# Design review: a minibinder against a Bacillota DinB family protein

The starting design was an 84-residue helical minibinder that lay with its second helix across a DinB family protein from Bacillota.

Target sequence: MNRLITETLRSQFDSTFHMAQVLVKVCPEDIWAESYNEVPFWQQVFHYVYYIDFWMREKHDDSEWRSMIFDDAYTTDLYAESYEGLYISQVKMLEYLDVIQKKSTYLFDNLNDEKLSTSVFGNNPQFTYADVIIGQIRHIMYNIGYLNGILRELGLPESDWYAYNEPEGS

Starting binder sequence: GLSRLEENALEAAEYVASSPPDPQSDADARFLVEIYAPQVSKAAHRNGDDETLAELRALLRRARGKSPEEIREVAAEIVEVLRR

Backbone model:
């Protein structure tokens, strides 16, 4: 089976995912808990991390979509009123990202260029594996760009651009 | 008329409300809630609610954490609200 396109998407996703991990690592602890535009920094991160978990899987039946670490009280609805008292630490967020990274690796190991064009769920043929993977790359970068903007405005370290195949810390 | 977001939510809700239970249609029910609730909340926050958007937002929030069967019931209510 040809994997040229699959490996290209994997490489772009892995570089993007690295930047997502670095964002959590570099954010100062006091900034992590602070709200910007009415949303805590940690919750904006949870929003994009949760959707990686939701989409980056081989099967999209109901039994496989649930978060492995956090109960249903944690919401990705950034403006929900029933949200009070919830918090995810940077340590717990990194643990969640580690779980998601393993799931994403498993997904890519079981893909090939033929499968990329197949539907991920239901009777909606427009949501192919290729669409979902590209969608997550876009969604992660969209949110990192926003969060880096907050860090930059504060004069703090950001999640820098990570090139394909560079070792962490280069 | 309906916004693009409301049209997309209606199409998804129509599918969910009419689908017989199986693992794939259960996932579609979950998709309706997980994908559209945050988008609708963001639209309401940015642009303000009108009556239709407020009702859609409330229905999607009510479906959060529910079983696929319960979500199908909410989907039928969403269809009624959006088709008025």
């Amino acid at each position: 089976m040809n994997r040229l396109i699959t490996e290209t998407l994997r490489s772009q996703f892995d570089s993007t995912f690295h930047m997502a991990q670095v964002l959590v690592k570099v954010c100062p602890e006091d900034i992590w808990a602070e709200s910007y535009n009415e949303v805590p920094f940690w919750q904006q991160v949870f929003h994009y991390v949760y959707y990686i978990d939701f989409w980056m899987r081989e099967k999209h039946d109901d039994s496989e979509w649930r978060s492995m670490i956090f109960d249903d009280a944690y919401t990705t609805d950034l403006y929900a009123e029933s949200y009070e008292g919830l918090y995810i630490s940077q340590v717990k967020m990194l643990e969640y990202l580690d779980v998601i990274q393993k799931k994403s690796t498993y997904l890519f190991d079981n893909l090939n260029d033929e499968k990329l064009s197949t539907s991920v769920f239901g009777n909606n043929p427009q949501f192919t594996y290729a669409d979902v993977i590209i969608g997550q790359i876009r969604h992660i970068m969209y949110n990192i760009g926003y969060l880096n903007g907050i860090l930059r405005e504060l004069g703090l370290p950001e999640s820098d651009w990570y090139a394909y195949n560079e070792p962490e810390g280069s | 008329g309906l916004s693009r977001l409301e049209e997309n939510a209606l199409e998804a809700a129509e599918y969910v409300a009419s689908s017989p239970p199986d693992p794939q249609s259960d996932a579609d029910a979950r998709f309706l809630v997980e994908i559209y609730a945050p988008q609708v909340s963001k639209a309401a926050h940015r642009n303000g609610d009108d009556e239709t958007l407020a009702e859609l937002r409330a229905l999607l929030r009510r479906a959060r954490g529910k079983s696929p069967e319960e979500i199908r019931e909410v989907a039928a209510e969403i269809v009624e609200v959006l088709r008025r």

In the middle of that helix, binder F31, E34, I35 and P38 met an aromatic patch formed by the target's helical residues H47, Y50, Y51, F54 and W55. Target loops flanked this patch. On one side, binder Q24 and D28 rested against target F121, binder R30 made a salt bridge with target D62, and Y15 from the binder's first helix reached target N123. On the other, binder S41, K42 and H45, joined by R61 and R64, engaged the target loop around D77 and Y79.

All structures and binding outcomes described here were computational predictions, and none was measured.

## 1. F31R

F31R, in the binder's second helix, was predicted to be neutral. Like the phenylalanine, the arginine lay against target F54 and F121. It added a hydrogen bond to the backbone of target H60, but also brought a positive charge close to target R57. The new bond and the repulsion may have offset each other, and the parent sequence stayed as it was.

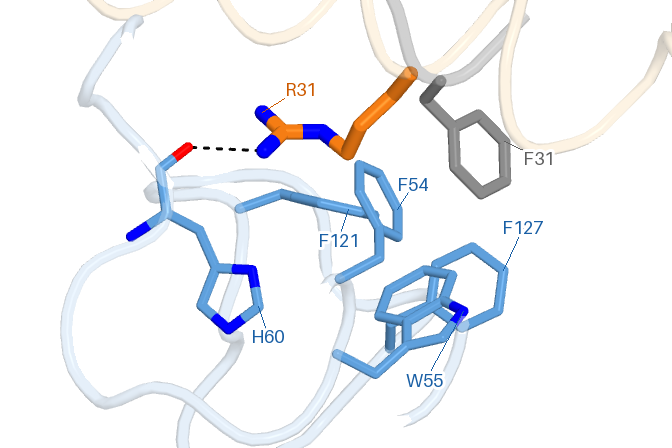
F31R beside target F54, W55, H60, F121 and F127, with the old side chain in gray, the new one in orange and target residues in blue. Throughout, dashed lines are the polar contacts of just the one model drawn; the text counts only contacts that most of the models share.

## 2. Y15A

Computed binding was essentially unchanged by Y15A. The tyrosine, on the first helix, had leaned on target N123 and hydrogen-bonded to it, whereas alanine made no lasting contact with the target. This peripheral interaction apparently contributed little. The mutation was not carried forward.

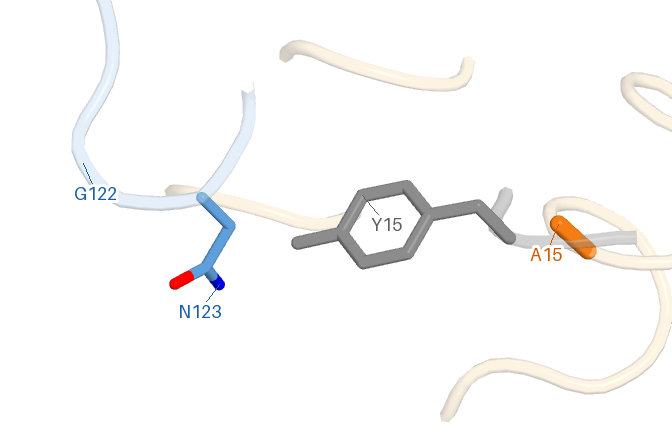
Y15A shown with target G122 and N123.

## 3. R30W

The R30W variant underperformed the parent sequence in silico. On the second helix, the arginine had paired with target D62 and rested against target W65, despite the like charge of target R66 nearby. Tryptophan only grazed D62 and R66. The binder also shifted, and the salt bridge to target D77 passed from binder R61 to binder R57. The bulky ring probably gave up a useful charge pair without finding a surface to settle on, and R30 was retained.

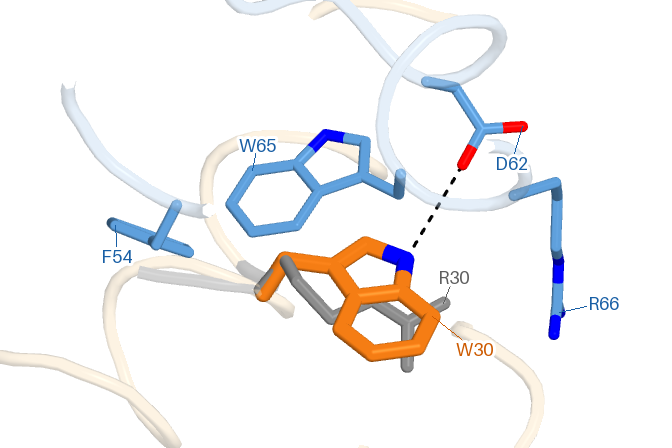
R30W among target F54, D62, W65 and R66.

## 4. Y15T

Y15T came out level with the parent sequence in the prediction and was not adopted. Threonine, like alanine, lost the contact with target N123. The binder moved, bringing its Q24 against N123 and its A27 against target F121, while binder S41 and K42 lost their contacts with target D77 and Y79, respectively. The result again suggested that the tyrosine was dispensable.

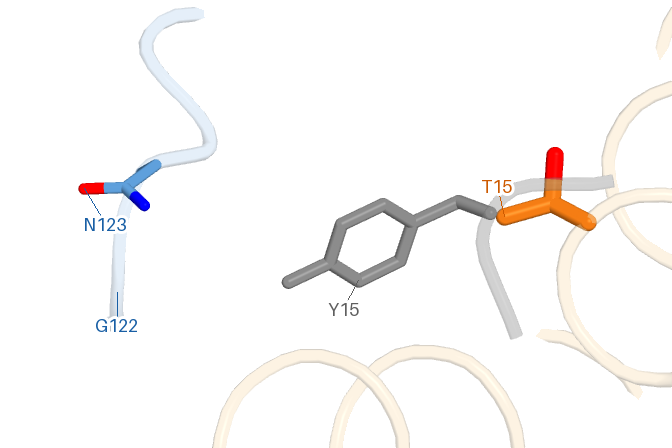
Y15T with the target loop residues G122 and N123.

## 5. E34M

With E34M, computed binding went down. The glutamate sat at the center of the second helix, touching target Y50, F54 and W65 and hydrogen-bonding to Y50. Methionine lay against target Y50, Y51 and F54 and kept a backbone hydrogen bond to Y51, but the bond to Y50 disappeared. A tyrosine hydroxyl is a good donor to a carboxylate, and nonpolar contact seemingly could not replace that pairing. E34 stayed.

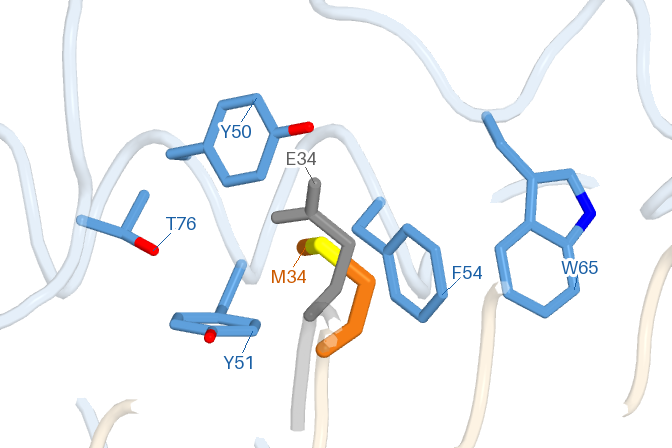
E34M facing target Y50, Y51, F54, W65 and T76.

## 6. K42I

K42I outperformed the starting design in silico and became the new parent sequence. Both side chains, late in the second helix, lay against target Y79. Isoleucine plausibly suited the ring better because it offers a compact hydrophobic surface with no charge to keep solvated.

Changes nearby may also have mattered. Binder R64 gained a hydrogen bond to target T76 and a salt bridge with target D77, while binder S41 lost its bond to D77 and binder R61 its bond to the Y79 backbone.

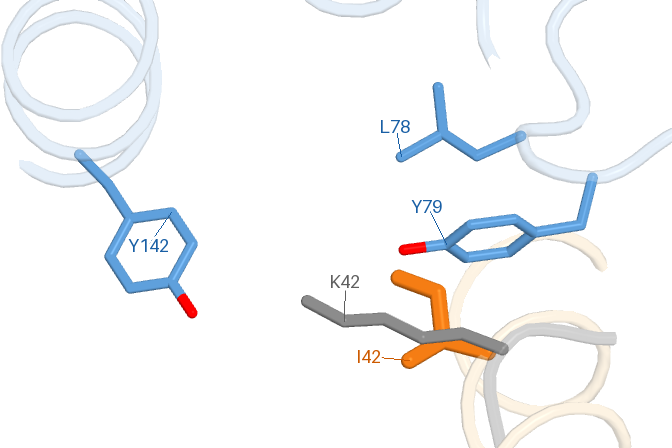
K42I near target L78, Y79 and Y142.

## 7. F31I

On the K42I background, F31I made no appreciable difference to predicted binding. Isoleucine preserved the contacts with target F54, W55 and F121 and lost the one with target H60. An aliphatic side chain thus appeared to serve this hydrophobic patch about as well as a phenyl ring. The parent sequence kept F31.

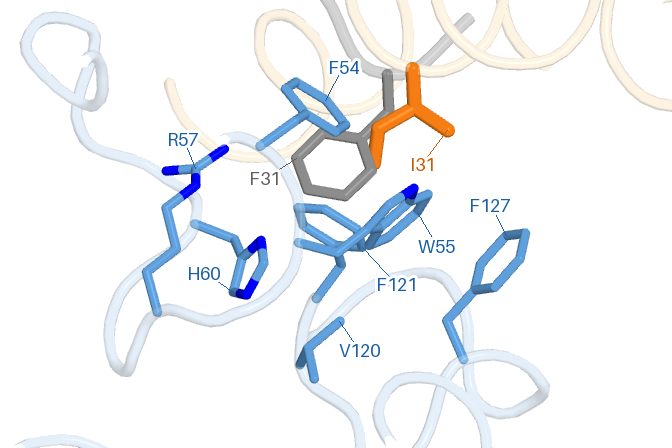
F31I with nearby target residues including F54, W55, H60 and F121.

## 8. E34K

E34K was predicted to be strongly deleterious and was discarded. In the parent sequence, the glutamate hydrogen-bonded to target Y50 and Y51 and touched target F54. Lysine kept only a contact with Y50 and a backbone hydrogen bond to Y51. Its ammonium group cannot accept hydrogen bonds from the tyrosine hydroxyls, and placing a positive charge here may explain why the penalty was larger than with methionine.

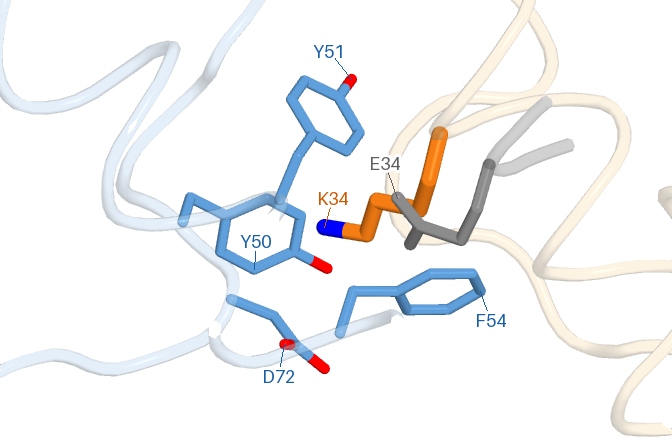
E34K alongside target Y50, Y51, F54 and D72.

## 9. Y15L/E34M

The double mutation Y15L/E34M came out behind in the prediction, leaving the parent sequence unchanged. Leucine did not hold the tyrosine's contact with target N123. Methionine nestled among target Y50, Y51, F54 and W65 but lacked the glutamate's side-chain hydrogen bonds. The earlier single mutations made E34M the likelier cause, although Y15L was never examined alone.

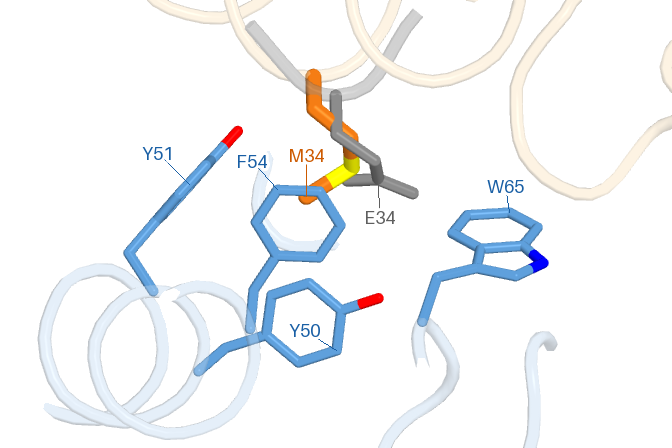
The E34M mutation of Y15L/E34M, with target Y50, Y51, F54 and W65.

## 10. S41R

Computed binding fell sharply with S41R, and the serine was kept. In the parent sequence, this small second-helix residue hydrogen-bonded to the backbone of target L78. The variant could not be placed reliably on the target, so its contacts could not be interpreted. One possibility was that arginine needed more room than the gap between helix and loop allowed.

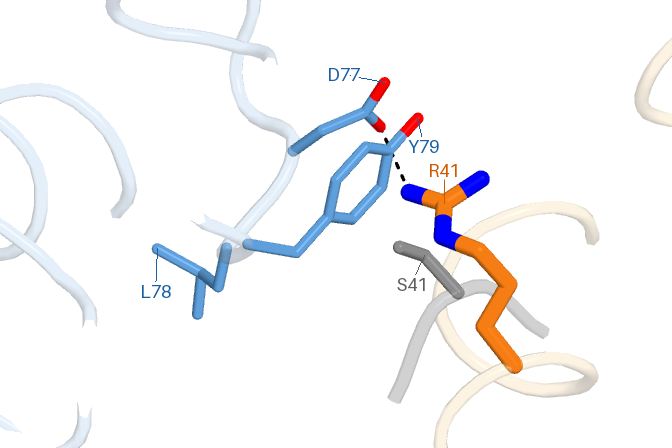
S41R next to target D77, L78 and Y79.

## 11. F31Y

F31Y was predicted to be beneficial and joined K42I in the parent sequence. The ring stayed against target F54 and W55 and met target F127 in place of F121, while the side chain now hydrogen-bonded to target H60. Isoleucine had supplied hydrophobic contact alone, and arginine had reached the H60 backbone with a like charge nearby. Tyrosine probably did better by combining ring packing with an uncharged polar group.

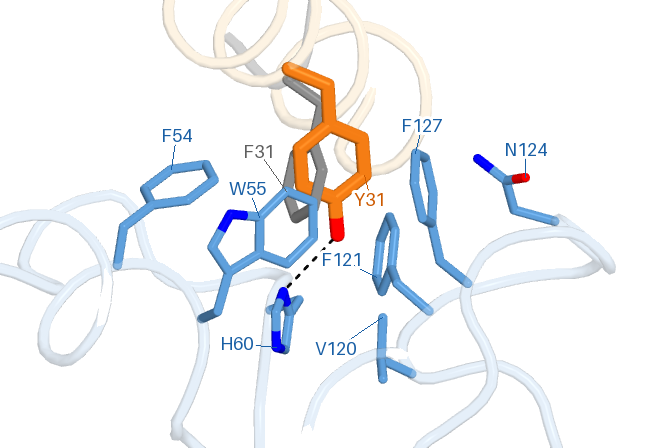
F31Y amid target residues including F54, W55, H60, F121 and F127.

## 12. Q24R/R64Q

Q24R/R64Q came out ahead in the prediction, and both mutations were carried forward. At the start of the second helix, R24 kept the contact with target F121 and extended it to G122. Nearby, binder P23 met F121, and binder D28 gained contact with G122 and a hydrogen bond to the backbone of target N123.

In the binder loop at the opposite end, Q64 preserved the hydrogen bonds to target Y51 and T76 and added one to T75, although binder R61 lost its salt bridge with target D77. A closer fit to either target loop could have helped, and neither mutation could be credited separately.

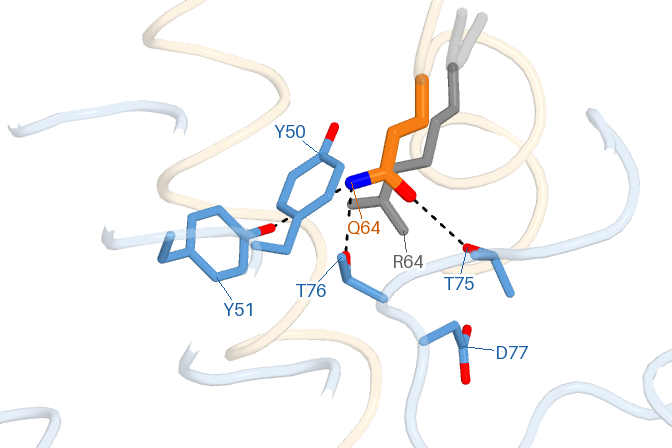
The R64Q mutation of Q24R/R64Q, with target Y50, Y51, T75, T76 and D77.

## 13. D28A

Against the updated parent sequence, D28A underperformed in silico and was dropped. The aspartate, early in the second helix, had touched target G122 and hydrogen-bonded to both the backbone and side chain of target N123. Alanine merely brushed target F121. Binder Y15 also lost its bond to N123, and binder Y31 its contact with target F127, suggesting that D28 helped to hold this whole target loop against the binder.

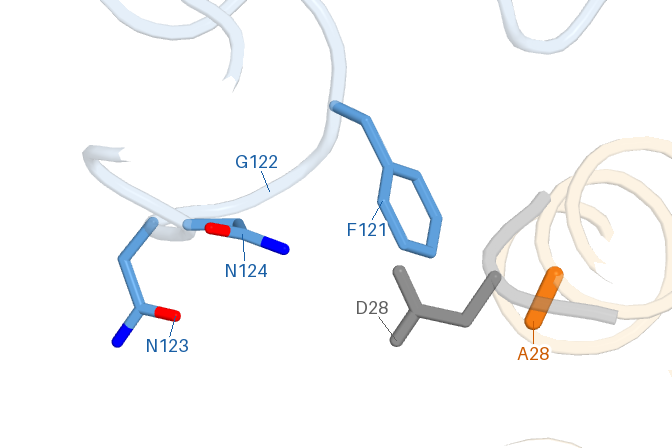
D28A beside target F121, G122, N123 and N124.

## 14. S41W

S41W finished far behind the parent sequence in the prediction and was rejected. The serine had been hydrogen-bonded to target D77 at this stage, while the tryptophan variant yielded no dependable binding arrangement. Since both a charged and an aromatic replacement fared badly, size was a plausible common cause. Loss of the D77 bond was a weaker explanation, as Y15T and K42I had lost it without a net penalty.

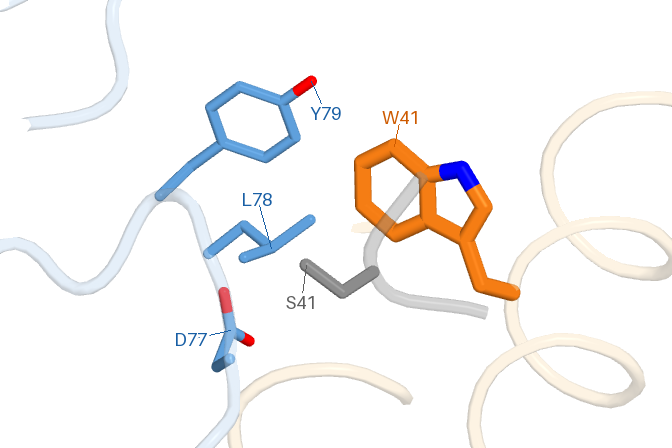
S41W, laid onto the parent sequence's pose, with target D77, L78 and Y79.

## 15. R30Y/P38G

For R30Y/P38G, computed binding dropped steeply, and neither mutation was kept. In the parent sequence, binder R30 lay against target F54 and S63, and binder P38 against target Y51. The variant's position on the target was too uncertain for contacts to explain the result. Tyrosine may have fitted poorly, or glycine may have removed packing and loosened the second helix, but the effects were not separated.

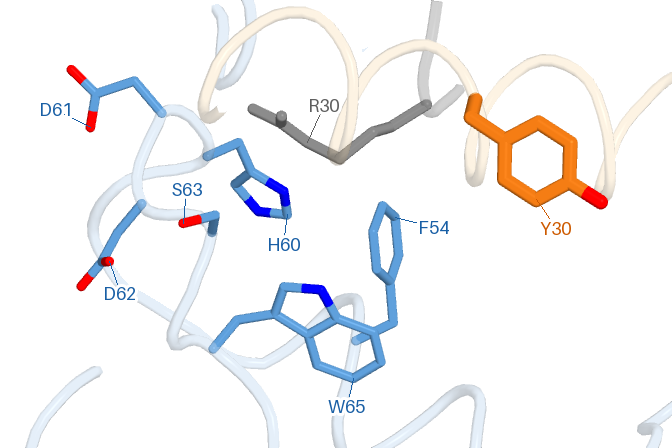
The R30Y mutation of R30Y/P38G, with target F54, H60, D61, D62, S63 and W65.

## The final design and the target's preferences

The best design overall was Q24R/F31Y/K42I/R64Q. It far outperformed the starting design in silico, and its interface was predicted with confidence.

Final binder sequence: GLSRLEENALEAAEYVASSPPDPRSDADARYLVEIYAPQVSIAAHRNGDDETLAELRALLRRAQGKSPEEIREVAAEIVEVLRR

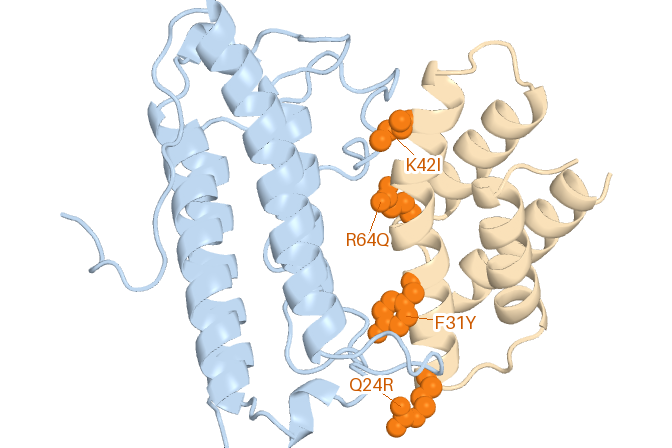
The final complex, with the target in pale blue, the binder in pale orange and the side chains changed by Q24R/F31Y/K42I/R64Q as orange spheres.

The predictions favored a helix that covered the target's aromatic patch while satisfying its polar groups. Binder position 34 did best with glutamate bonding to target Y50 and Y51. Position 31 tolerated varied side chains but preferred tyrosine, which lay on target F54 and W55 and bonded to H60. Binder I35 and P38 supplied nonpolar contact alongside them.

At the flanks, the predictions favored aspartate at binder position 28 for target N123, a small serine at 41 beside target D77, and isoleucine over lysine at 42, although I42 was not among the final contacts. Binder R24 and Q64 were supported only as a pair, and position 15 appeared permissive. The changes to avoid in the binder were methionine or lysine at 34, bulky residues at 41, truncation of D28, tryptophan in place of R30, and the R30Y/P38G combination.